The chemical problem at this site on a bacterial VapC family toxin, from a type II toxin-antitoxin system, was to cover hydrophobic helical surface while accommodating the charged and polar side chains around it. The binder was a nanobody, numbered here sequentially along its chain. All structures and effects below were computed, and none came from a binding measurement.

Target sequence: MKPSKSVSSVLDASAILAYLGRESGFERVQAALRAGAAVSTVNLSEAMGKVVEAGFDPVQIASRLTALGLIPHDFTQADALTVAQLRLQTRSLGLALGDRACMALGRRLGLPVLTADRIWQRGSFGVRVVLIR

Starting nanobody: QVQLQESGGGLVQAGGSLRLSCAASGRTSLILILGWFRQAPGTEREFVAAINLLLNKRYYADSVKGRFTISIDKAKNTVYLQMNSLKPEDTAVYYCAALDPFAETAEYQYWGQGTQVTVSS

Mutations always refer to the binder. Each mutant was built on, and compared with, the best design so far, called the parent.

The mutation p.Pro101Leu replaced a CDR3 proline that packed on target Leu20 and made backbone hydrogen bonds to target Tyr19 and Arg22. The mutant was predicted to outperform the parent and replaced it. Leu101 gave up those contacts for target Phe56, which binder Leu54 now also reached. A longer, less constrained residue may have let the loops settle on this aromatic ring.

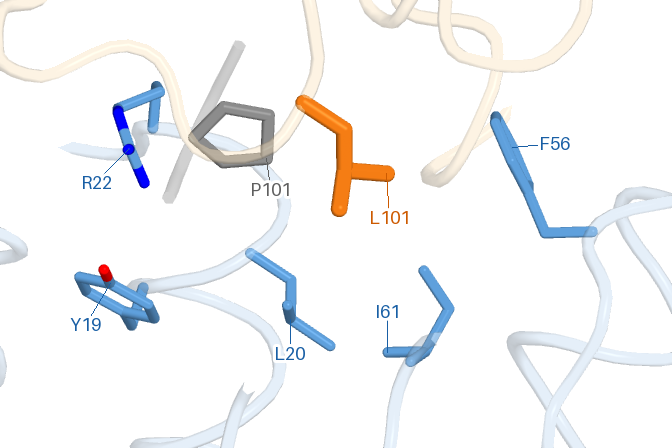
The p.Pro101Leu site with target Tyr19, Leu20, Arg22 and Phe56, showing the old side chain in gray, the new in orange and target residues in blue. Dashes in these pictures mark polar contacts in a single prediction; the text follows the consensus of the predictions, so the two can differ.

Next, p.Ile33Val and p.Leu54Arg altered CDR1 Ile33, which lacked steady contacts, and CDR2 Leu54, which lay against target Leu20, Val51 and Phe56. Predicted binding was far weaker. No reliable complex emerged, plausibly because a charge had entered a hydrophobic patch, although the mutations were not separated.

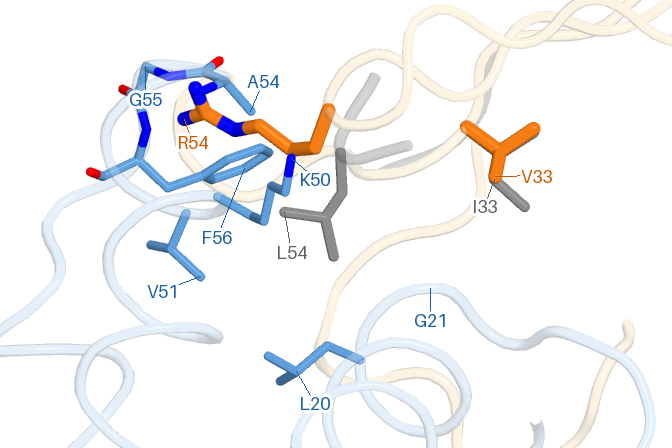
The p.Leu54Arg and p.Ile33Val mutant superimposed on the parent's pose, with target Leu20, Val51 and Phe56.

For p.Leu32Val, which shortened a CDR1 residue resting on target Gly21 and Arg22, the prediction was essentially no change. Val32 only grazed the target, suggesting that leucine's packing there was dispensable.

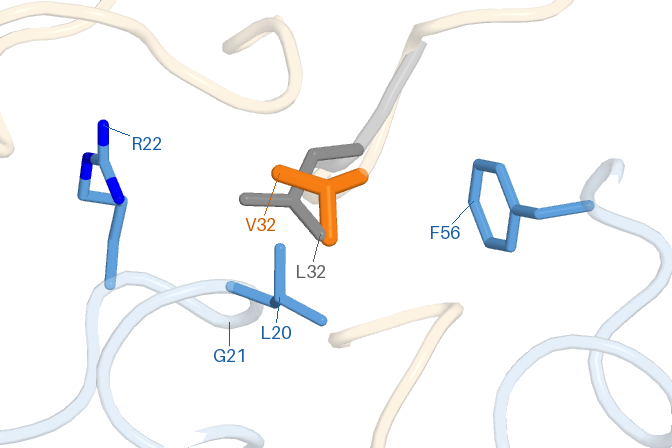
The p.Leu32Val site with target Leu20, Gly21, Arg22 and Phe56.

The pair p.Phe102Tyr and p.Thr105Asn changed a ring that packed on target Tyr19, Leu20, Ile61, Arg64, Leu65 and Leu68, and a threonine that brushed target Arg22. In the model, it appeared to leave binding about the same. Tyr102 lost the hydrophobic contacts except with Arg64, but hydrogen-bonded to target Gln60 and Arg64, perhaps in compensation. Asn105 remained peripheral.

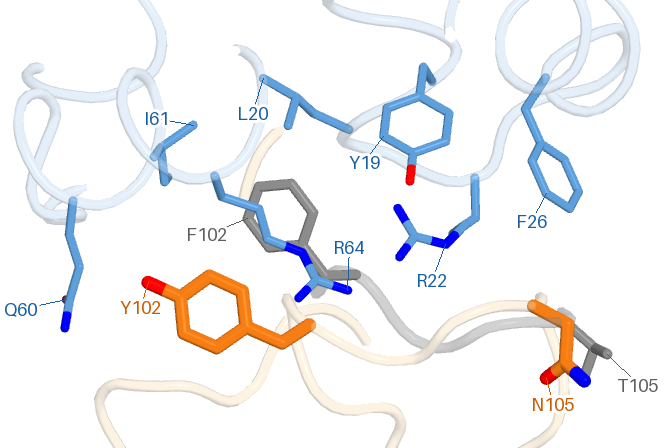
The p.Phe102Tyr and p.Thr105Asn sites with target Leu20, Arg22, Gln60 and Arg64.

With p.Leu32Phe and p.Ala103Asn, the residues replaced were the leucine on target Gly21 and Arg22 and an alanine with a backbone hydrogen bond to that arginine. The mutant was predicted to underperform the parent. Those interactions survived and Phe32 added target Phe56, so the contacts did not explain the decline.

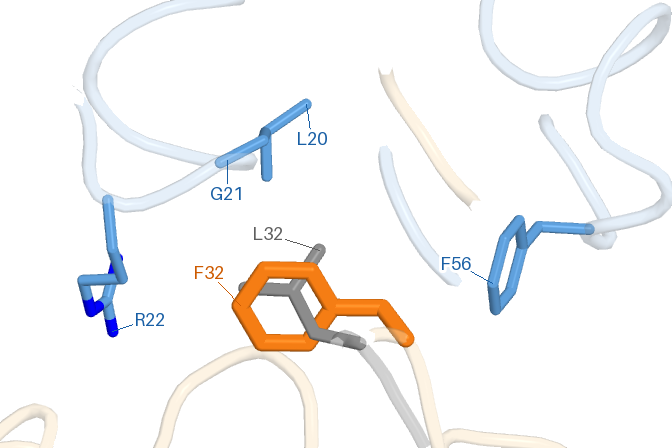
The p.Leu32Phe site with target Gly21, Arg22 and Phe56.

Another mutant combined p.Leu32Ile, p.Asn52Ser and p.Leu55Ser. All three original residues met target Gly21, Asn52 through a hydrogen bond to its backbone, while Leu32 also touched target Arg22 and Leu55 target Glu23. Modelled binding was much weaker. Ile32 shifted to target Phe56, the serines made little or no contact, and binder Phe102 lost target Leu20 and Leu68. The shortened CDR2 side chains probably could not reach the target's loop.

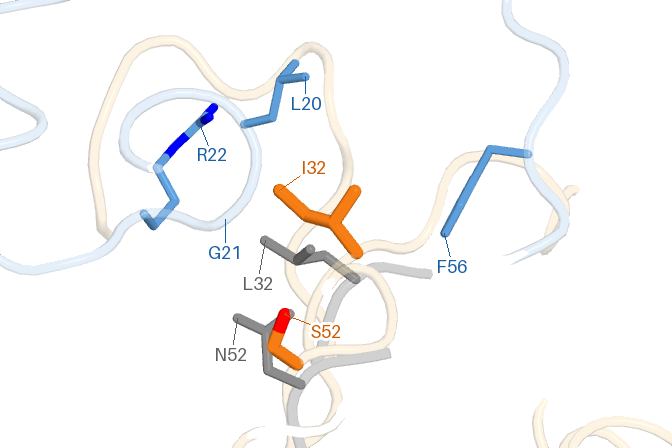
The p.Leu32Ile and p.Asn52Ser sites with target Gly21, Arg22 and Phe56.

The mutations p.Leu30Val and p.Leu99Glu replaced leucines that skimmed the target, the first at Phe56, Gln60 and Ile61 and the second at Arg22. The prediction was reduced binding. Val30 had no steady partner, Glu99 formed no salt bridge, and binder Phe102 left target Leu20, Ile61 and Leu68. The cost may therefore have been indirect.

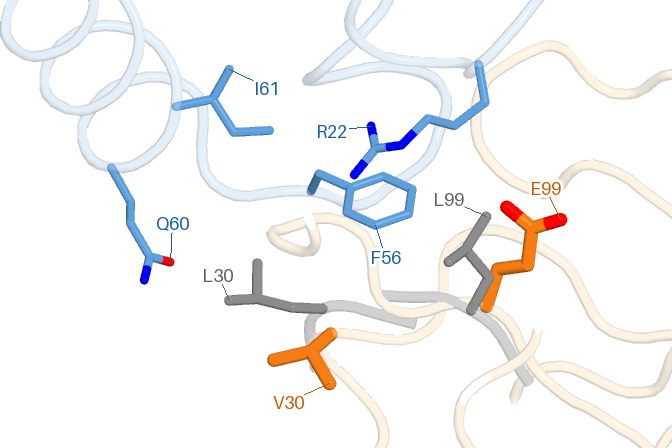
The p.Leu30Val and p.Leu99Glu sites with target Arg22, Phe56, Gln60 and Ile61.

Together, p.Ser29His and p.Leu54Phe enlarged a serine in slight contact with target Phe56 and the leucine on target Leu20, Val51 and Phe56. They appeared to have little effect on computed binding. His29 hydrogen-bonded to target Gln60, and Phe54 extended its packing to target Leu17, Gly21 and Ala54. Loss of the salt bridge from binder Lys57 to target Glu23 may have offset these additions.

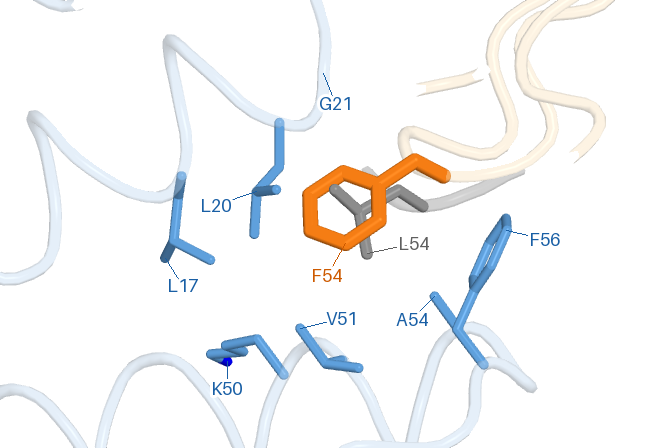
The p.Leu54Phe site with target Leu17, Leu20, Val51, Ala54 and Phe56.

The mutant carrying p.Leu53Met, p.Phe102Ile and p.Glu104Asn changed the extensively packed Phe102 and two marginal residues, Leu53 near target Ala54 and Phe56, and Glu104 near target Gln30 and Arg34. It was predicted to perform like the parent. Met53 stayed marginal, and Ile102 made only a backbone hydrogen bond to target Arg64. New hydrogen bonds, from Asn104 to target Tyr19 and Arg64 and from the CDR3 backbone to target Arg22, may have balanced the lost packing.

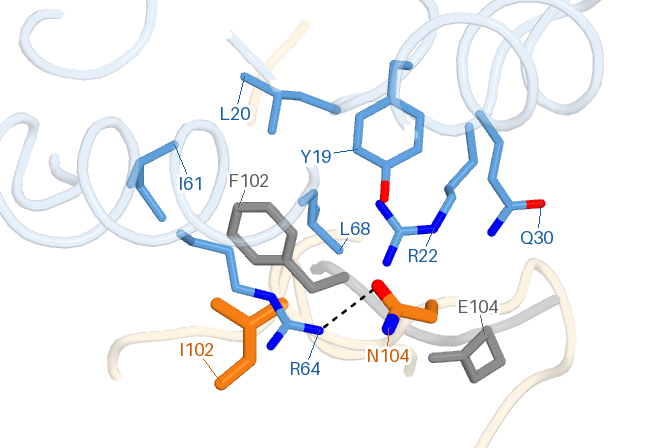
The p.Phe102Ile and p.Glu104Asn sites with target Tyr19, Arg22, Ile61 and Arg64.

The combination of p.Lys57His and p.Phe102Asn replaced the lysine paired with target Glu23 and the ring lying against the target's helices. Binding was computed to be weaker. His57 hydrogen-bonded to Glu23 and Asn102 to target Arg64, which probably did not repay the loss of both a salt bridge and hydrophobic packing.

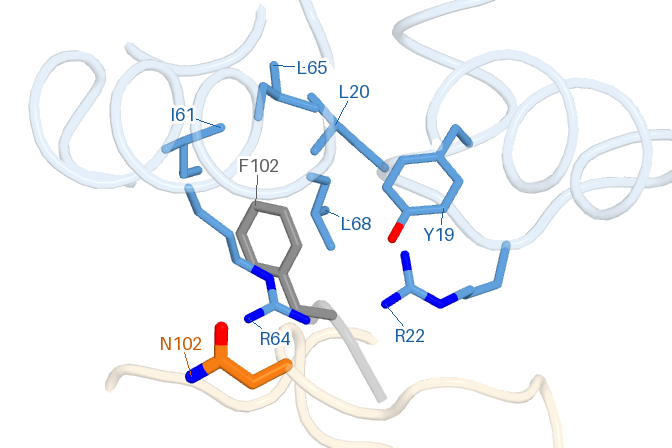
The p.Phe102Asn site with target Leu20, Ile61, Arg64 and Leu68.

For p.Leu54Ile, an isomeric exchange of the residue on target Leu20, Val51 and Phe56, the prediction was reduced binding. Ile54 touched target Gly21 and Phe56 but missed Leu20 and Val51. Since phenylalanine had reached both, branching next to the backbone seemed a poor fit, and hydrophobicity alone insufficient.

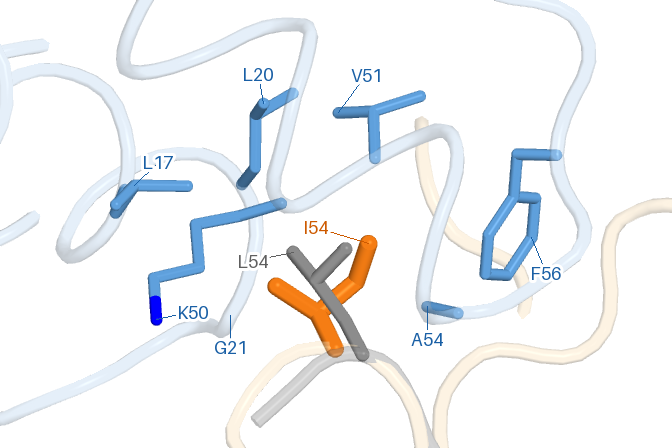
The p.Leu54Ile site with target Leu20, Gly21, Val51 and Phe56.

Applied together, p.Leu54Thr, p.Phe102Trp and p.Glu104Thr altered the leucine and phenylalanine that shared target Leu20, and the glutamate bordering target Gln30 and Arg34. They appeared to impair modelled binding severely. The complex could not be placed with confidence. Threonine at position 54 branches like isoleucine and is more polar, but tryptophan's bulk or the third mutation could also have contributed.

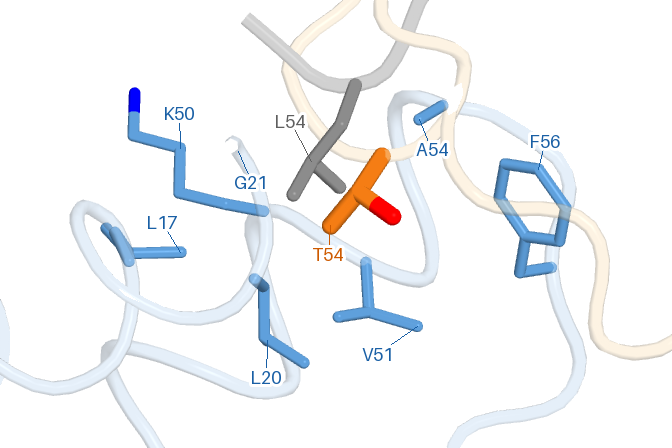
The p.Leu54Thr site with target Leu20, Val51 and Phe56.

The set p.Leu32Val, p.Leu101Met and p.Phe102Met replaced Leu32 on target Gly21 and Arg22, Leu101 on target Phe56, and the broadly packed Phe102. The mutant was predicted to outperform the parent, and all three mutations were carried forward. Met101 spanned target Leu20, Phe56 and Ile61 and made a backbone hydrogen bond to target Arg22. Met102 retained only target Leu20, Ile61 and Arg64, while Val32 made glancing contacts. As valine alone had been neutral, the gain probably involved the flexible methionines, whose effects were not separated.

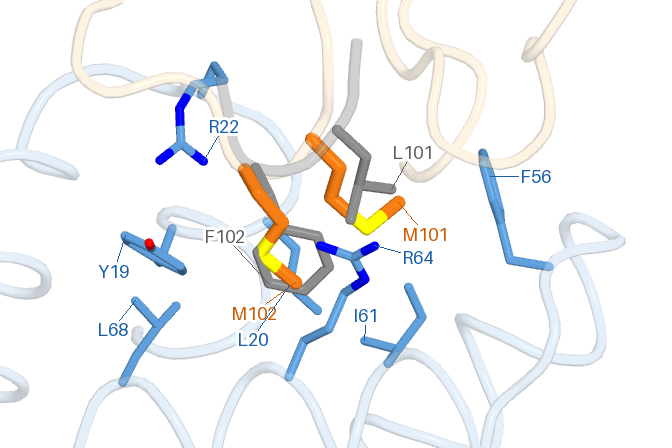
The p.Leu101Met and p.Phe102Met sites with target Leu20, Arg22, Phe56, Ile61 and Arg64.

In this parent, p.Met102Tyr replaced the methionine on target Leu20, Ile61 and Arg64. Predicted binding was weaker. Tyr102 again engaged target Gln60 and Arg64 without the hydrophobic residues. Binder Lys74 also lost its hydrogen bond to the backbone of target Ala54, and binder Lys57 approached the like-charged target Arg133. Tyrosine had been tolerated earlier, so its cost seemed to depend on the surrounding sequence.

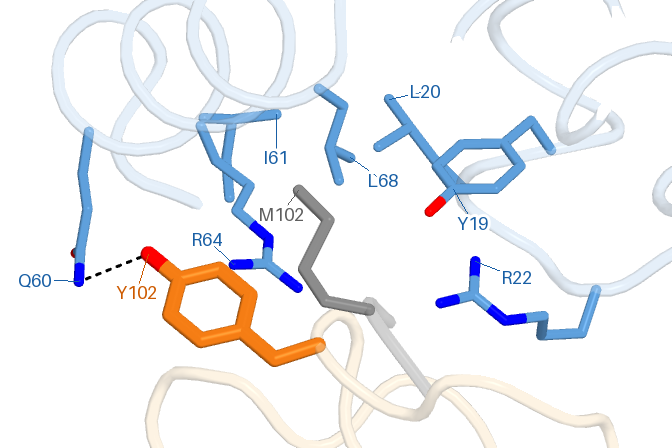
The p.Met102Tyr site with target Leu20, Gln60, Ile61 and Arg64.

The pair p.Met102Phe and p.Ala103Ser changed the same methionine and the alanine whose backbone bonded to target Arg22. The prediction was enhanced binding, and this mutant became the parent. Phe102 recovered target Tyr19, Leu65 and Leu68, whereas Ser103 only brushed target Arg22, Phe26 and Gln30. Fuller hydrophobic packing was the likely reason, although a contribution from serine was not excluded.

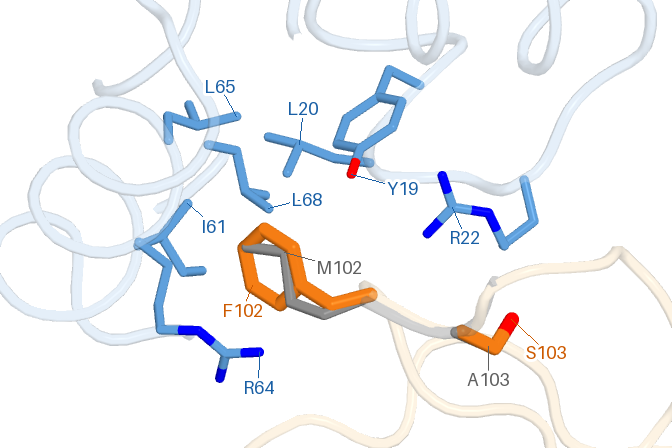
The p.Met102Phe and p.Ala103Ser sites with target Tyr19, Arg22, Leu65 and Leu68.

The mutations p.Arg58Thr and p.Ala106Asn, at an arginine without steady contacts and an alanine against target Phe26, appeared to make little difference to computed binding. Thr58 stayed off the interface, and Asn106 kept Phe26 while hydrogen-bonding to target Arg22. Such bonds may merely have replaced bonds to water.

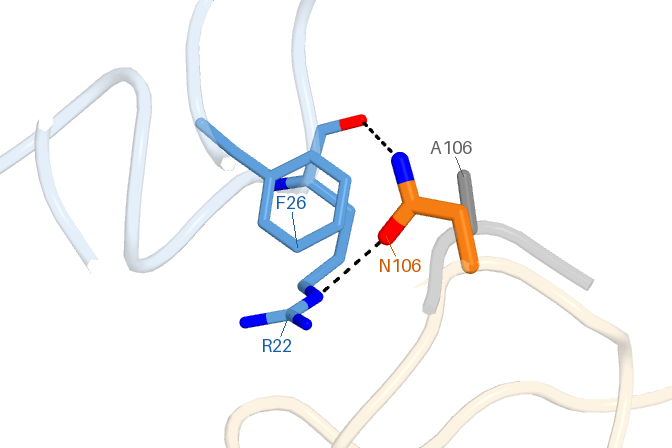
The p.Ala106Asn site with target Arg22 and Phe26.

A mutant with p.Asn52Tyr, p.Leu99Tyr and p.Phe102Tyr altered the hydrogen-bond partner of target Gly21, the leucine on target Arg22 and the restored phenylalanine. It was predicted to fall far below the parent. No dependable pose was obtained; crowding against the target's loop was plausible, but no single mutation could be blamed.

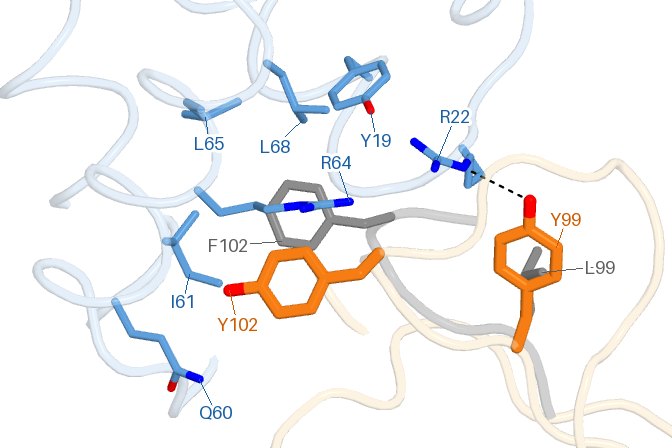
The p.Leu99Tyr and p.Phe102Tyr sites with target Arg22, Gln60, Ile61 and Arg64.

The best design overall differed from the start by p.Leu32Val, p.Pro101Met and p.Ala103Ser. It had a confidently modelled interface and was predicted to bind far better than the starting nanobody.

Final sequence: QVQLQESGGGLVQAGGSLRLSCAASGRTSLIVILGWFRQAPGTEREFVAAINLLLNKRYYADSVKGRFTISIDKAKNTVYLQMNSLKPEDTAVYYCAALDMFSETAEYQYWGQGTQVTVSS

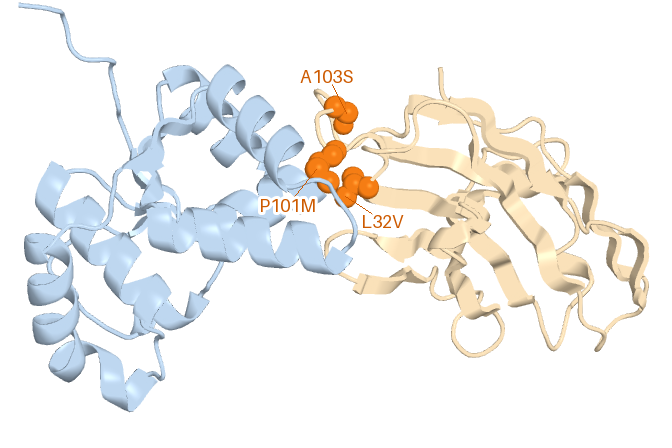
The final complex, with the target pale blue, the binder pale orange and side chains differing from the start as orange spheres.

The predictions favored hydrophobic side chains converging on target Leu20 from CDR2 and CDR3. Binder position 54 suited leucine, or possibly phenylalanine, reaching target Val51 and Phe56. Position 101 suited methionine bridging to target Phe56 and Ile61, and position 102 phenylalanine extending to target Leu65 and Leu68, though some mutants tolerated its replacement. Around this core, the preferred design held binder Asn52 and Lys74 against the backbone of target Gly21 and Ala54, and paired binder Lys57 and Glu104 with target Glu23 and Arg34, respectively.

The predictions disfavored proline at binder position 101, isoleucine at 54 and, beside Met101, tyrosine at 102. Mutants that placed a polar or charged residue at 54 or replaced Asn52 fared very poorly, although always alongside other mutations. Extra hydrogen bonds at the rim brought no clear predicted gain and were not favored at the expense of hydrophobic packing.